The target is a DNA-binding protein from Methylobacteriaceae, or possibly one domain of it. Its site pairs a nonpolar patch on its strands with a neighboring loop whose backbone is open to hydrogen bonding.

Target sequence: MSANPQVHSPAQAPAVSSHAAVFDRIRNGLNVRVSDLAPVIGITEQGLYRAIREKRVEAISIGRAVFVPARVAAPLVGMRADAIAA

Starting design, an 84-residue minibinder: SKLLRVEYEFEGSEDAIKRVKSNVEQIAESVDEIKMTIKKDGKKLNVTAIFEADEEFYEQLRKAFKSIAESYNARLRILSVEEQ

Folding the sequences together gives this model.
Amino acid sequence: MSANPQVHSPAQAPAVSSHAAVFDRIRNGLNVRVSDLAPVIGITEQGLYRAIREKRVEAISIGRAVFVPARVAAPLVGMRADAIAA
Amino acid sequence: SKLLRVEYEFEGSEDAIKRVKSNVEQIAESVDEIKMTIKKDGKKLNVTAIFEADEEFYEQLRKAFKSIAESYNARLRILSVEEQ
Repeated sequence: MSANPQVHSPAQAPAVSSHAAVFDRIRNGLNVRVSDLAPVIGITEQGLYRAIREKRVEAISIGRAVFVPARVAAPLVGMRADAIAA
Repeated sequence: SKLLRVEYEFEGSEDAIKRVKSNVEQIAESVDEIKMTIKKDGKKLNVTAIFEADEEFYEQLRKAFKSIAESYNARLRILSVEEQ
């Protein structure tokens, strides 16, 4: 089975290494910080926080840290949910 | 100021506990206000967290751990809560 049949990564993204790191976290079932996820999906942190506030994106908050569960983040980065370890 | 010492136990499949452990470690690395000791034993993960006694912070952490447990079909128990 192909482990990752289709992943949308912008070839010219300035943060290519951070994109790969975020994809790796999601694939391994790890939650992703809003600050790391927003640039990968091409929106501002403010936009992602608004989506969270409007309950369009599920998140976990502890103190000042806000995380998006891997299962929620996967479709946002174009990853199939069944590609996640779980 | 007062500190809380809270002991948590997650229980689930070995694979589930692996994933729970990784997410708990992410919290430990990302949230400076908590000091954690994390011990994995196959189908169980024991977490001791020490942080300033604050009702809202305690509830945030409890909800986060519950969310992580539910994500991987693991069971969460709070074994003890002690003021230091």

From the binder's first helix, R19, N23 and Q26 hydrogen bond to the target backbone along N28 to N31, while S30 rests against target F67. Binder I27 and V31 gather around target I62, together with F57, Q60 and A64 from the second helix.

Each trial mutates the best binder so far, called the incumbent. All structures and outcomes are computed predictions, and none is measured experimentally.

## Trial 1: S22L and Q60Y

The predicted call on S22L with Q60Y is reduced binding. In the incumbent, binder S22 grazes target L30, while binder Q60 lies against target I62 and hydrogen bonds to the G63 backbone. A rigid tyrosine may be unable to reproduce that bond, but the variant has no reliable placement, and neither mutation can be singled out.

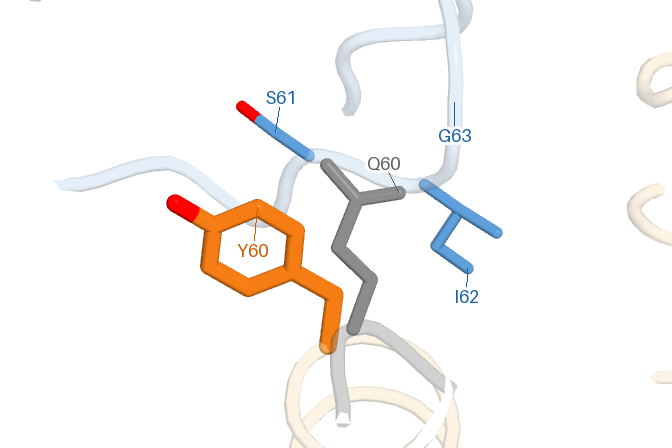
Q60Y near target S61, I62 and G63, with the old side chain gray, the new one orange and target residues blue. Only one of the repeated predictions is pictured each time, with dashes for its possible hydrogen bonds; a bond that most other predictions lack is treated as absent in the text.

## Trial 2: Q26T and S30T

Q26T with S30T is neutral for predicted binding and is not kept. Binder T26 gives up glutamine's bond to the target N31 backbone, but bonds to target R25 and still meets F67. Binder T30 adds target R33 to its F67 contact, and binder V31 also reaches that ring. The gains may offset the loss.

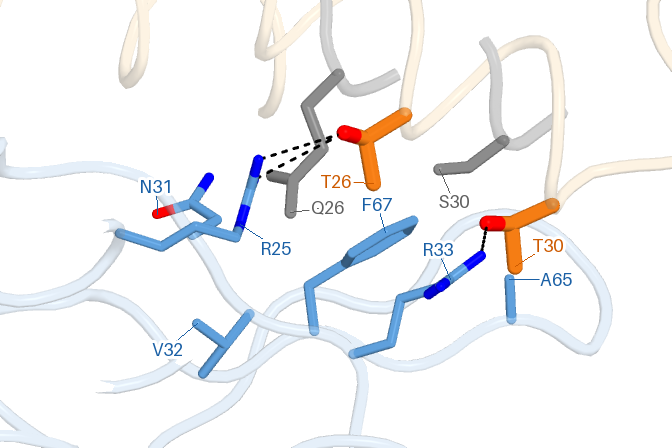
Q26T and S30T among target R25, N31, R33 and F67.

## Trial 3: N23E and Q26N

The binder bearing N23E and Q26N is predicted to perform like the incumbent, which stays. Binder E23 retains contact with target L30 and the bond to the N31 backbone, but loses asparagine's bonds to target G29 and the N31 side chain. The shorter binder N26 leaves target N31 and F67 for R25. Part of this polar network thus appears dispensable.

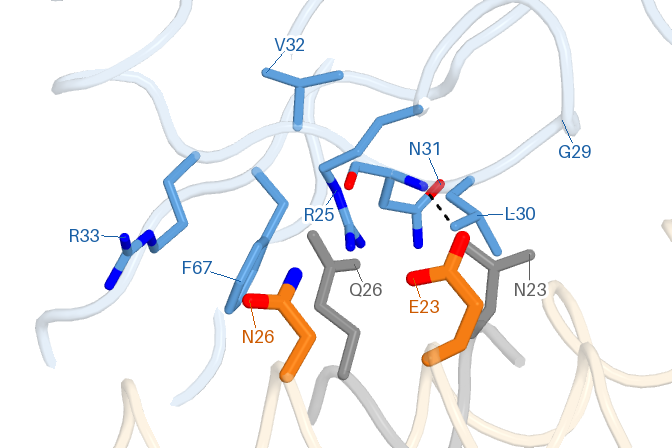
N23E and Q26N beside target R25, G29 to R33, and F67.

## Trial 4: N23H and F57A

N23H with F57A reduces predicted binding, and no dependable complex emerges. Binder N23 normally bonds to target G29 and N31, and binder F57 covers target I62 and G63. Histidine may fit the loop poorly, or alanine may leave too little nonpolar cover.

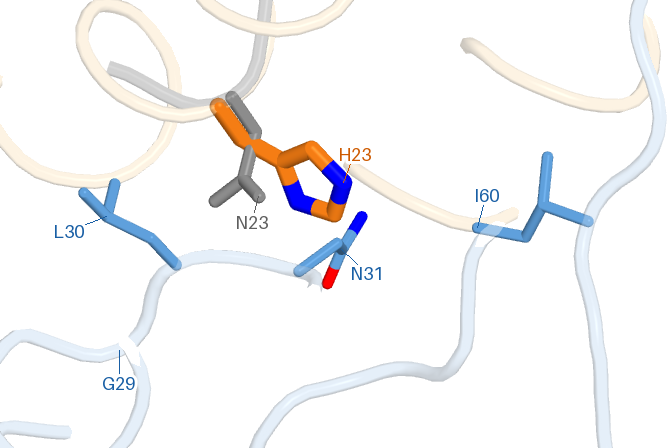
N23H near target G29, L30, N31 and I60, with the variant laid onto the earlier design's pose.

## Trial 5: F57Q and S67G

F57Q with S67G loses on predicted binding, leaving the binder's position uncertain. Glutamine puts a polar amide where the aromatic ring meets target I62. Glycine removes the side chain touching target I60 and tends to loosen helices. Either could account for the decline.

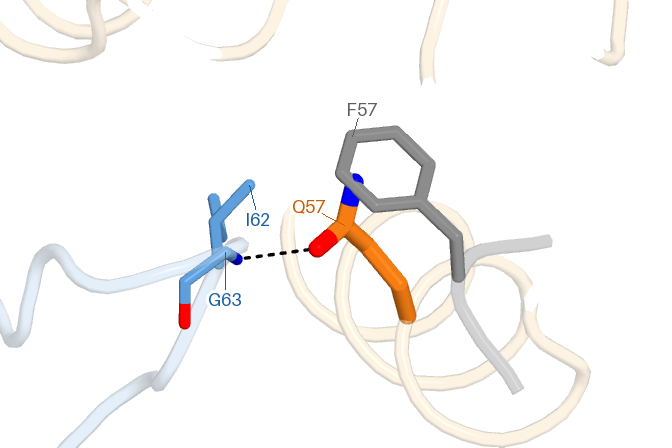
F57Q beside target I62 and G63.

## Trial 6: N23L and S71V

The binder bearing N23L and S71V underperforms the incumbent in prediction and cannot be placed with confidence. A leucine side chain cannot make the hydrogen bonds that binder N23 forms with target G29 and N31. Because binder S71 only brushes target R71, N23L is the likelier cause, although it is not tested alone.

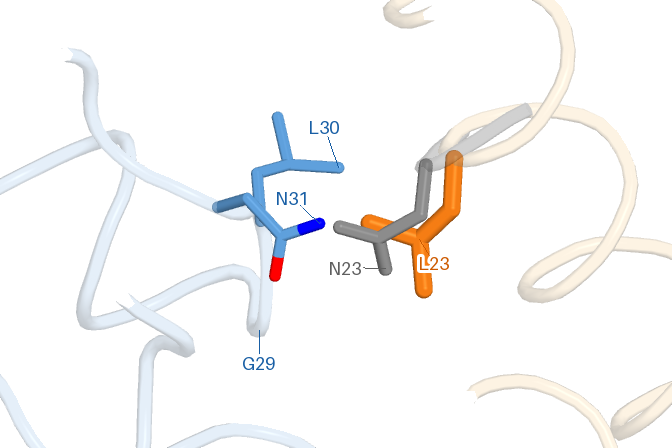
N23L beside target G29, L30 and N31.

## Trial 7: Q60L and A64S

For Q60L with A64S, the prediction is weaker binding, with no trustworthy pose. Both original residues touch target I62. Leucine lacks the amide that bonds to the target G63 backbone, and serine brings a hydroxyl to a nonpolar contact, so each plausibly mismatches its surroundings.

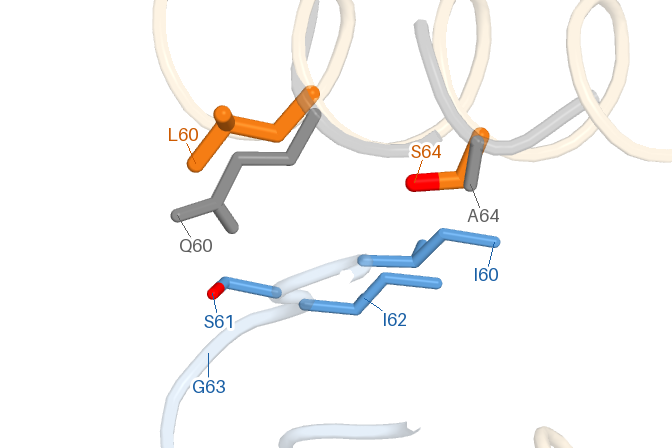
Q60L and A64S along target I60 to G63.

## Trial 8: R19L and A64D

R19L with A64D is a predicted loss for binding, and the new contacts are unresolved. Binder R19 bonds to the target N28 backbone and touches A85, and leucine cannot supply that bond. Aspartate at binder position 64 would put a charge against target I62, where shedding its water is probably costly.

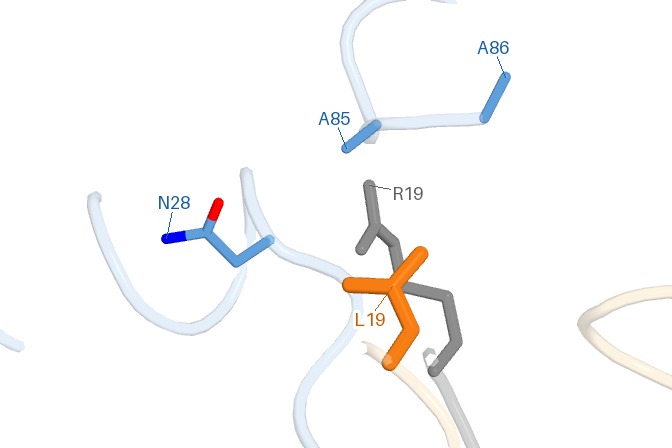
R19L near target N28, A85 and A86.

## Trial 9: Q26E and Q60K

The binder bearing Q26E and Q60K is predicted to fall behind the incumbent and has no settled pose. The two glutamines bond to the target backbone at N31 and G63, respectively. Charged replacements may sit poorly there, close to the nonpolar target F67 and I62, but their effects cannot be separated.

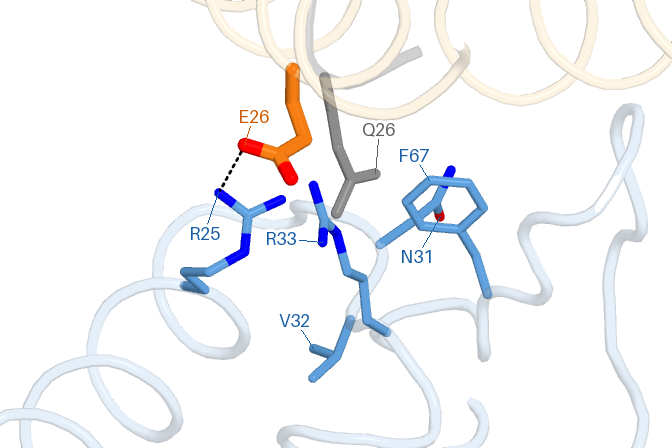
Q26E among target R25, N31, V32, R33 and F67.

## Trial 10: N23V and A64I

N23V with A64I lowers computed binding and yields no credible complex. Valine cannot replace asparagine's bonds to the target loop, and isoleucine may crowd target I62 where alanine fits. Both new side chains also branch near the backbone, which can be awkward in a helix.

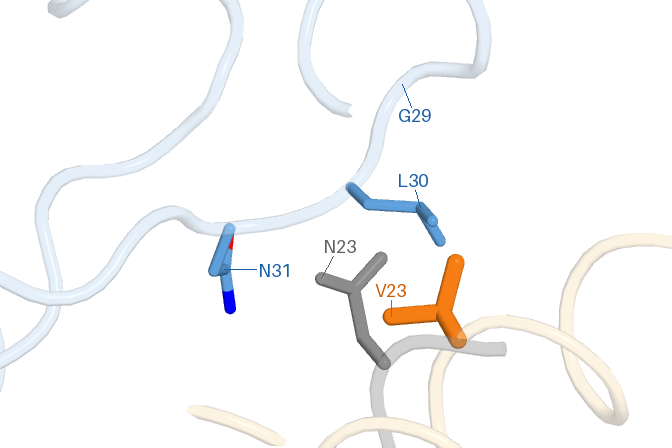
N23V beside target G29, L30 and N31.

## Trial 11: S67E and S71R

S67E with S71R counts as neutral for predicted binding, so the starting design remains the incumbent. Binder R71 reaches much farther than serine and bonds to the backbone of target G29 and A85, while binder E33 gains a bond to the target R64 backbone. However, binder position 67 nearly loses target I60, binder R19 leaves target A85, and binder N23 loses its bond to target G29. The new hydrogen bonds bring no net advantage.

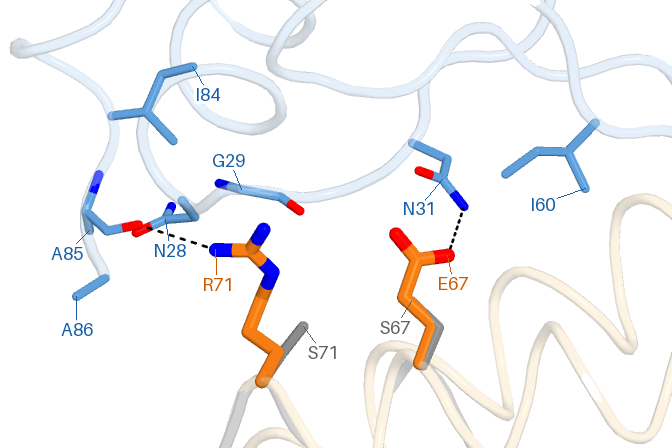
S71R and S67E near target G29, N31, I60 and A85, with the old binder laid onto the new pose.

## Trial 12: S22A and N73G

The binder bearing S22A and N73G matches the incumbent in prediction and is not adopted. Binder A22 settles against target L30, which serine only skims, but this small contact apparently adds little. Binder position 73 lies in a loop and makes no persistent target contact in either form.

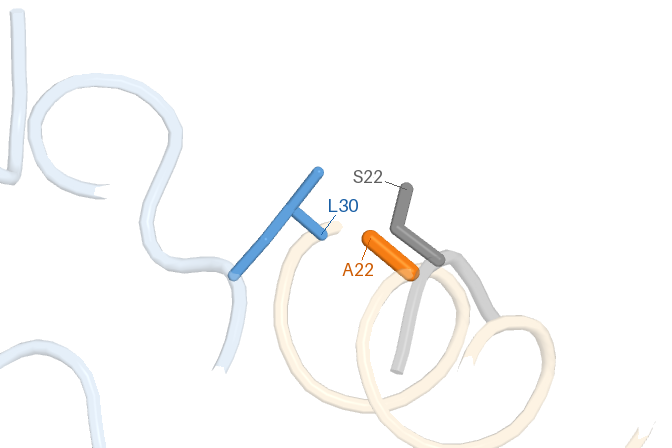
S22A beside target L30.

## Trial 13: Q26L and S71V

Q26L with S71V greatly enhances predicted binding, and both mutations enter the incumbent. Binder L26 trades glutamine's bond to the target N31 backbone for broader packing across target N31, V32, R33 and F67. Nearby, binder R19 gains contact with target L30, and binder S22 and N23 bond to target R25, although N23 loses its bond to target G29.

Binder V71 makes no lasting target contact, where serine had only a marginal one. The gain therefore probably comes from leucine fitting the nonpolar surface around target V32 and F67, though no variant isolates it.

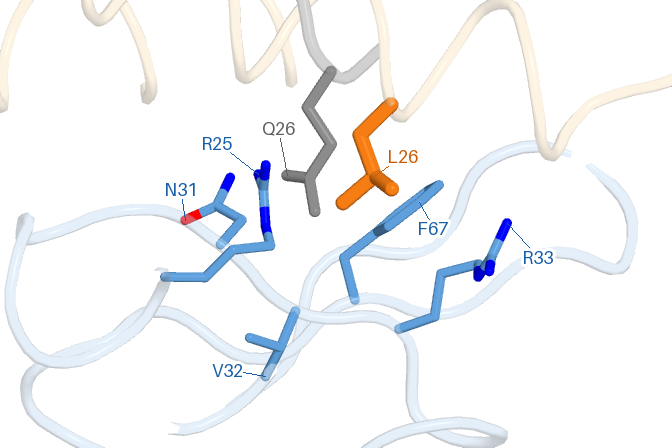
Q26L among target R25, N31, V32, R33 and F67.

## Trial 14: L26I and F57W

L26I with F57W loses heavily on predicted binding, and the variant has no reliable placement. Isoleucine branches earlier than leucine and may not span target N31 to R33 and F67, while tryptophan may be too large over target I62 and G63. Both mutations preserve hydrophobic character, suggesting that shape matters at one or both positions.

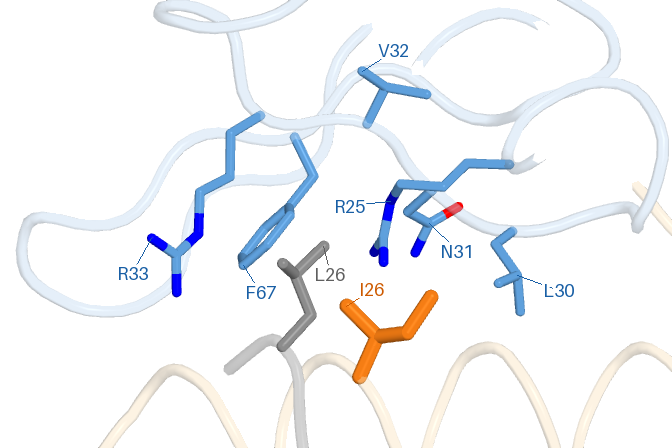
L26I near target N31, V32, R33 and F67.

## Trial 15: R19P and S67P

The binder bearing R19P and S67P is predicted to underperform the incumbent by a wide margin. Binder P19 loses arginine's contact with target L30 and its bond to the A86 backbone. Binder P67 grazes target G29 and N31 instead of I60. Losses spread to binder S22, N23 and L26, as might be expected if proline, which lacks a backbone NH, distorts the helices.

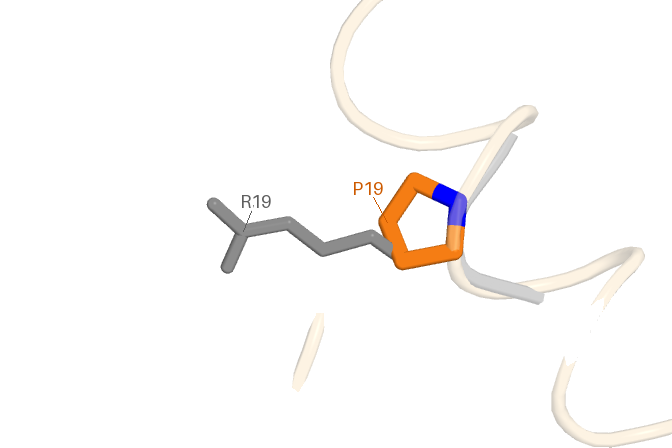
R19P with the old binder laid onto the new pose and no target residue close enough to draw.

## Trial 16: S67H and Y72H

The predicted call on S67H with Y72H is enhanced binding, and both are carried forward. Where serine scarcely reaches target I60, binder H67 lies against target I60 and P69 and hydrogen bonds to target N31. Binder H72 keeps tyrosine's bond to the target G29 backbone and adds packing there. Binder N23 regains its bond to the target N31 side chain, while the bonds to target R25 and the contact of binder R19 with target L30 disappear.

Histidine's compact polar ring seems suited to this boundary between loop and nonpolar patch, but the share of each mutation is unknown.

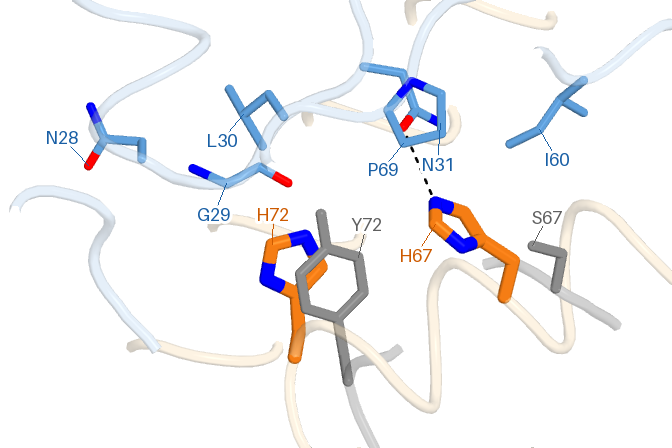
Y72H and S67H near target G29, N31, I60 and P69.

## Trial 17: I27V and I68V

I27V with I68V is a large predicted loss for binding. Binder I27 touches both target I62 and F67, whereas the shorter valine hardly reaches I62. Binder position 68 only skims target N31 before and after. Binder N23 loses a bond to target N31, and binder L26 leaves target V32. Binder S30 exchanges target F67 for a bond to the I62 backbone. A gap at position 27 may shift the helix, although I68V could also disturb the binder's own packing.

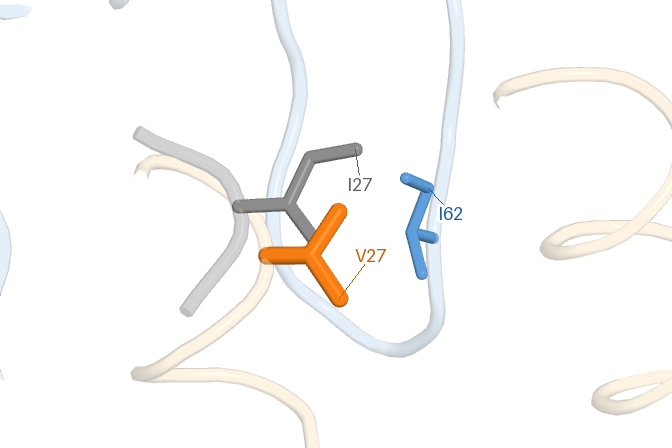
I27V beside target I62, with the old binder laid onto the new pose.

## Trial 18: S30D and E70S

The binder bearing S30D and E70S performs like the incumbent in prediction and is not kept. Binder D30 retains target F67 and forms a salt bridge with target R33, which also pairs with binder E29. Binder position 70 has no steady target contact either way. Binder I27 loses target F67, which, along with the cost of desolvating charges, may cancel the benefit of the salt bridges.

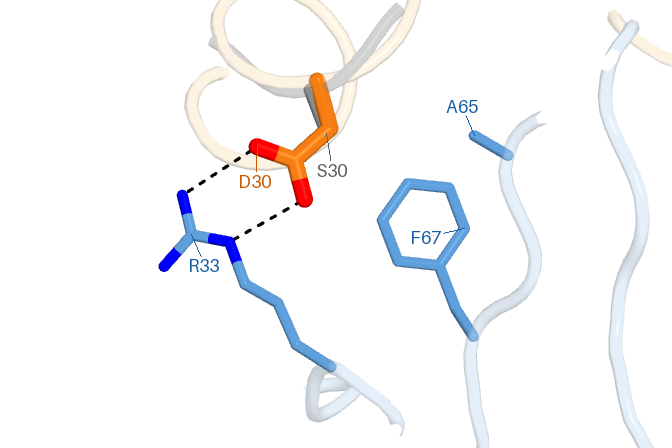
S30D near target R33, A65 and F67.

## The final design

The best design is the one from trial 16. It carries Q26L, S67H, S71V and Y72H, has a confidently modelled interface, and is predicted to bind far better than the starting design.

Final sequence: SKLLRVEYEFEGSEDAIKRVKSNVELIAESVDEIKMTIKKDGKKLNVTAIFEADEEFYEQLRKAFKHIAEVHNARLRILSVEEQ

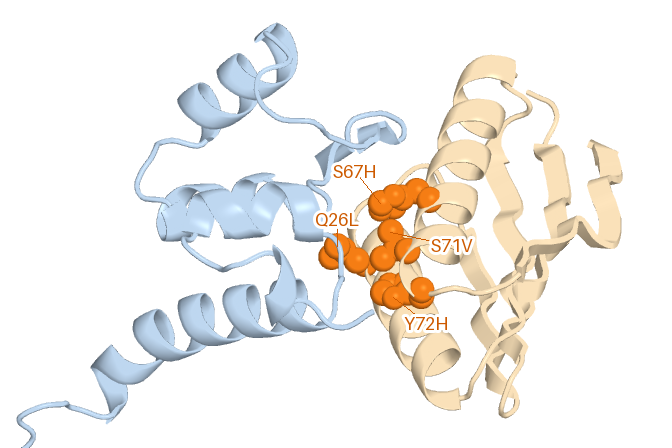
The final complex, with the target pale blue, the binder pale orange and side chains that differ from the start as orange spheres.

## What the target wants from a binder

The predictions favor closely fitted nonpolar cover over target I62 and F67. On the binder, leucine at 26 spans target N31 to R33 and F67, while I27 and V31 bridge target I62 and F67. Phenylalanine at 57 and a small alanine at 64 complete the cover. Binder position 30 appears more permissive, accepting serine, threonine or aspartate.

Around this patch, the predictions favor polar side chains that reach the target's loops. Binder position 23 suits asparagine, with glutamate tolerated, for bonding to target N31, and binder Q60 bonds to the target G63 backbone. Histidines at binder positions 67 and 72 combine packing with hydrogen bonds to target N31 and G29, respectively.

Because mutations come in pairs, the cautions are inferences. Extra hydrogen bonds or salt bridges at the rim bring no predicted gain when other contacts are lost. The predictions disfavor proline or glycine within the contact helices, nonpolar residues at binder position 23, replacement of binder Q60, polar or bulky residues at 64, and changes to the size or branching of binder L26, I27 and F57.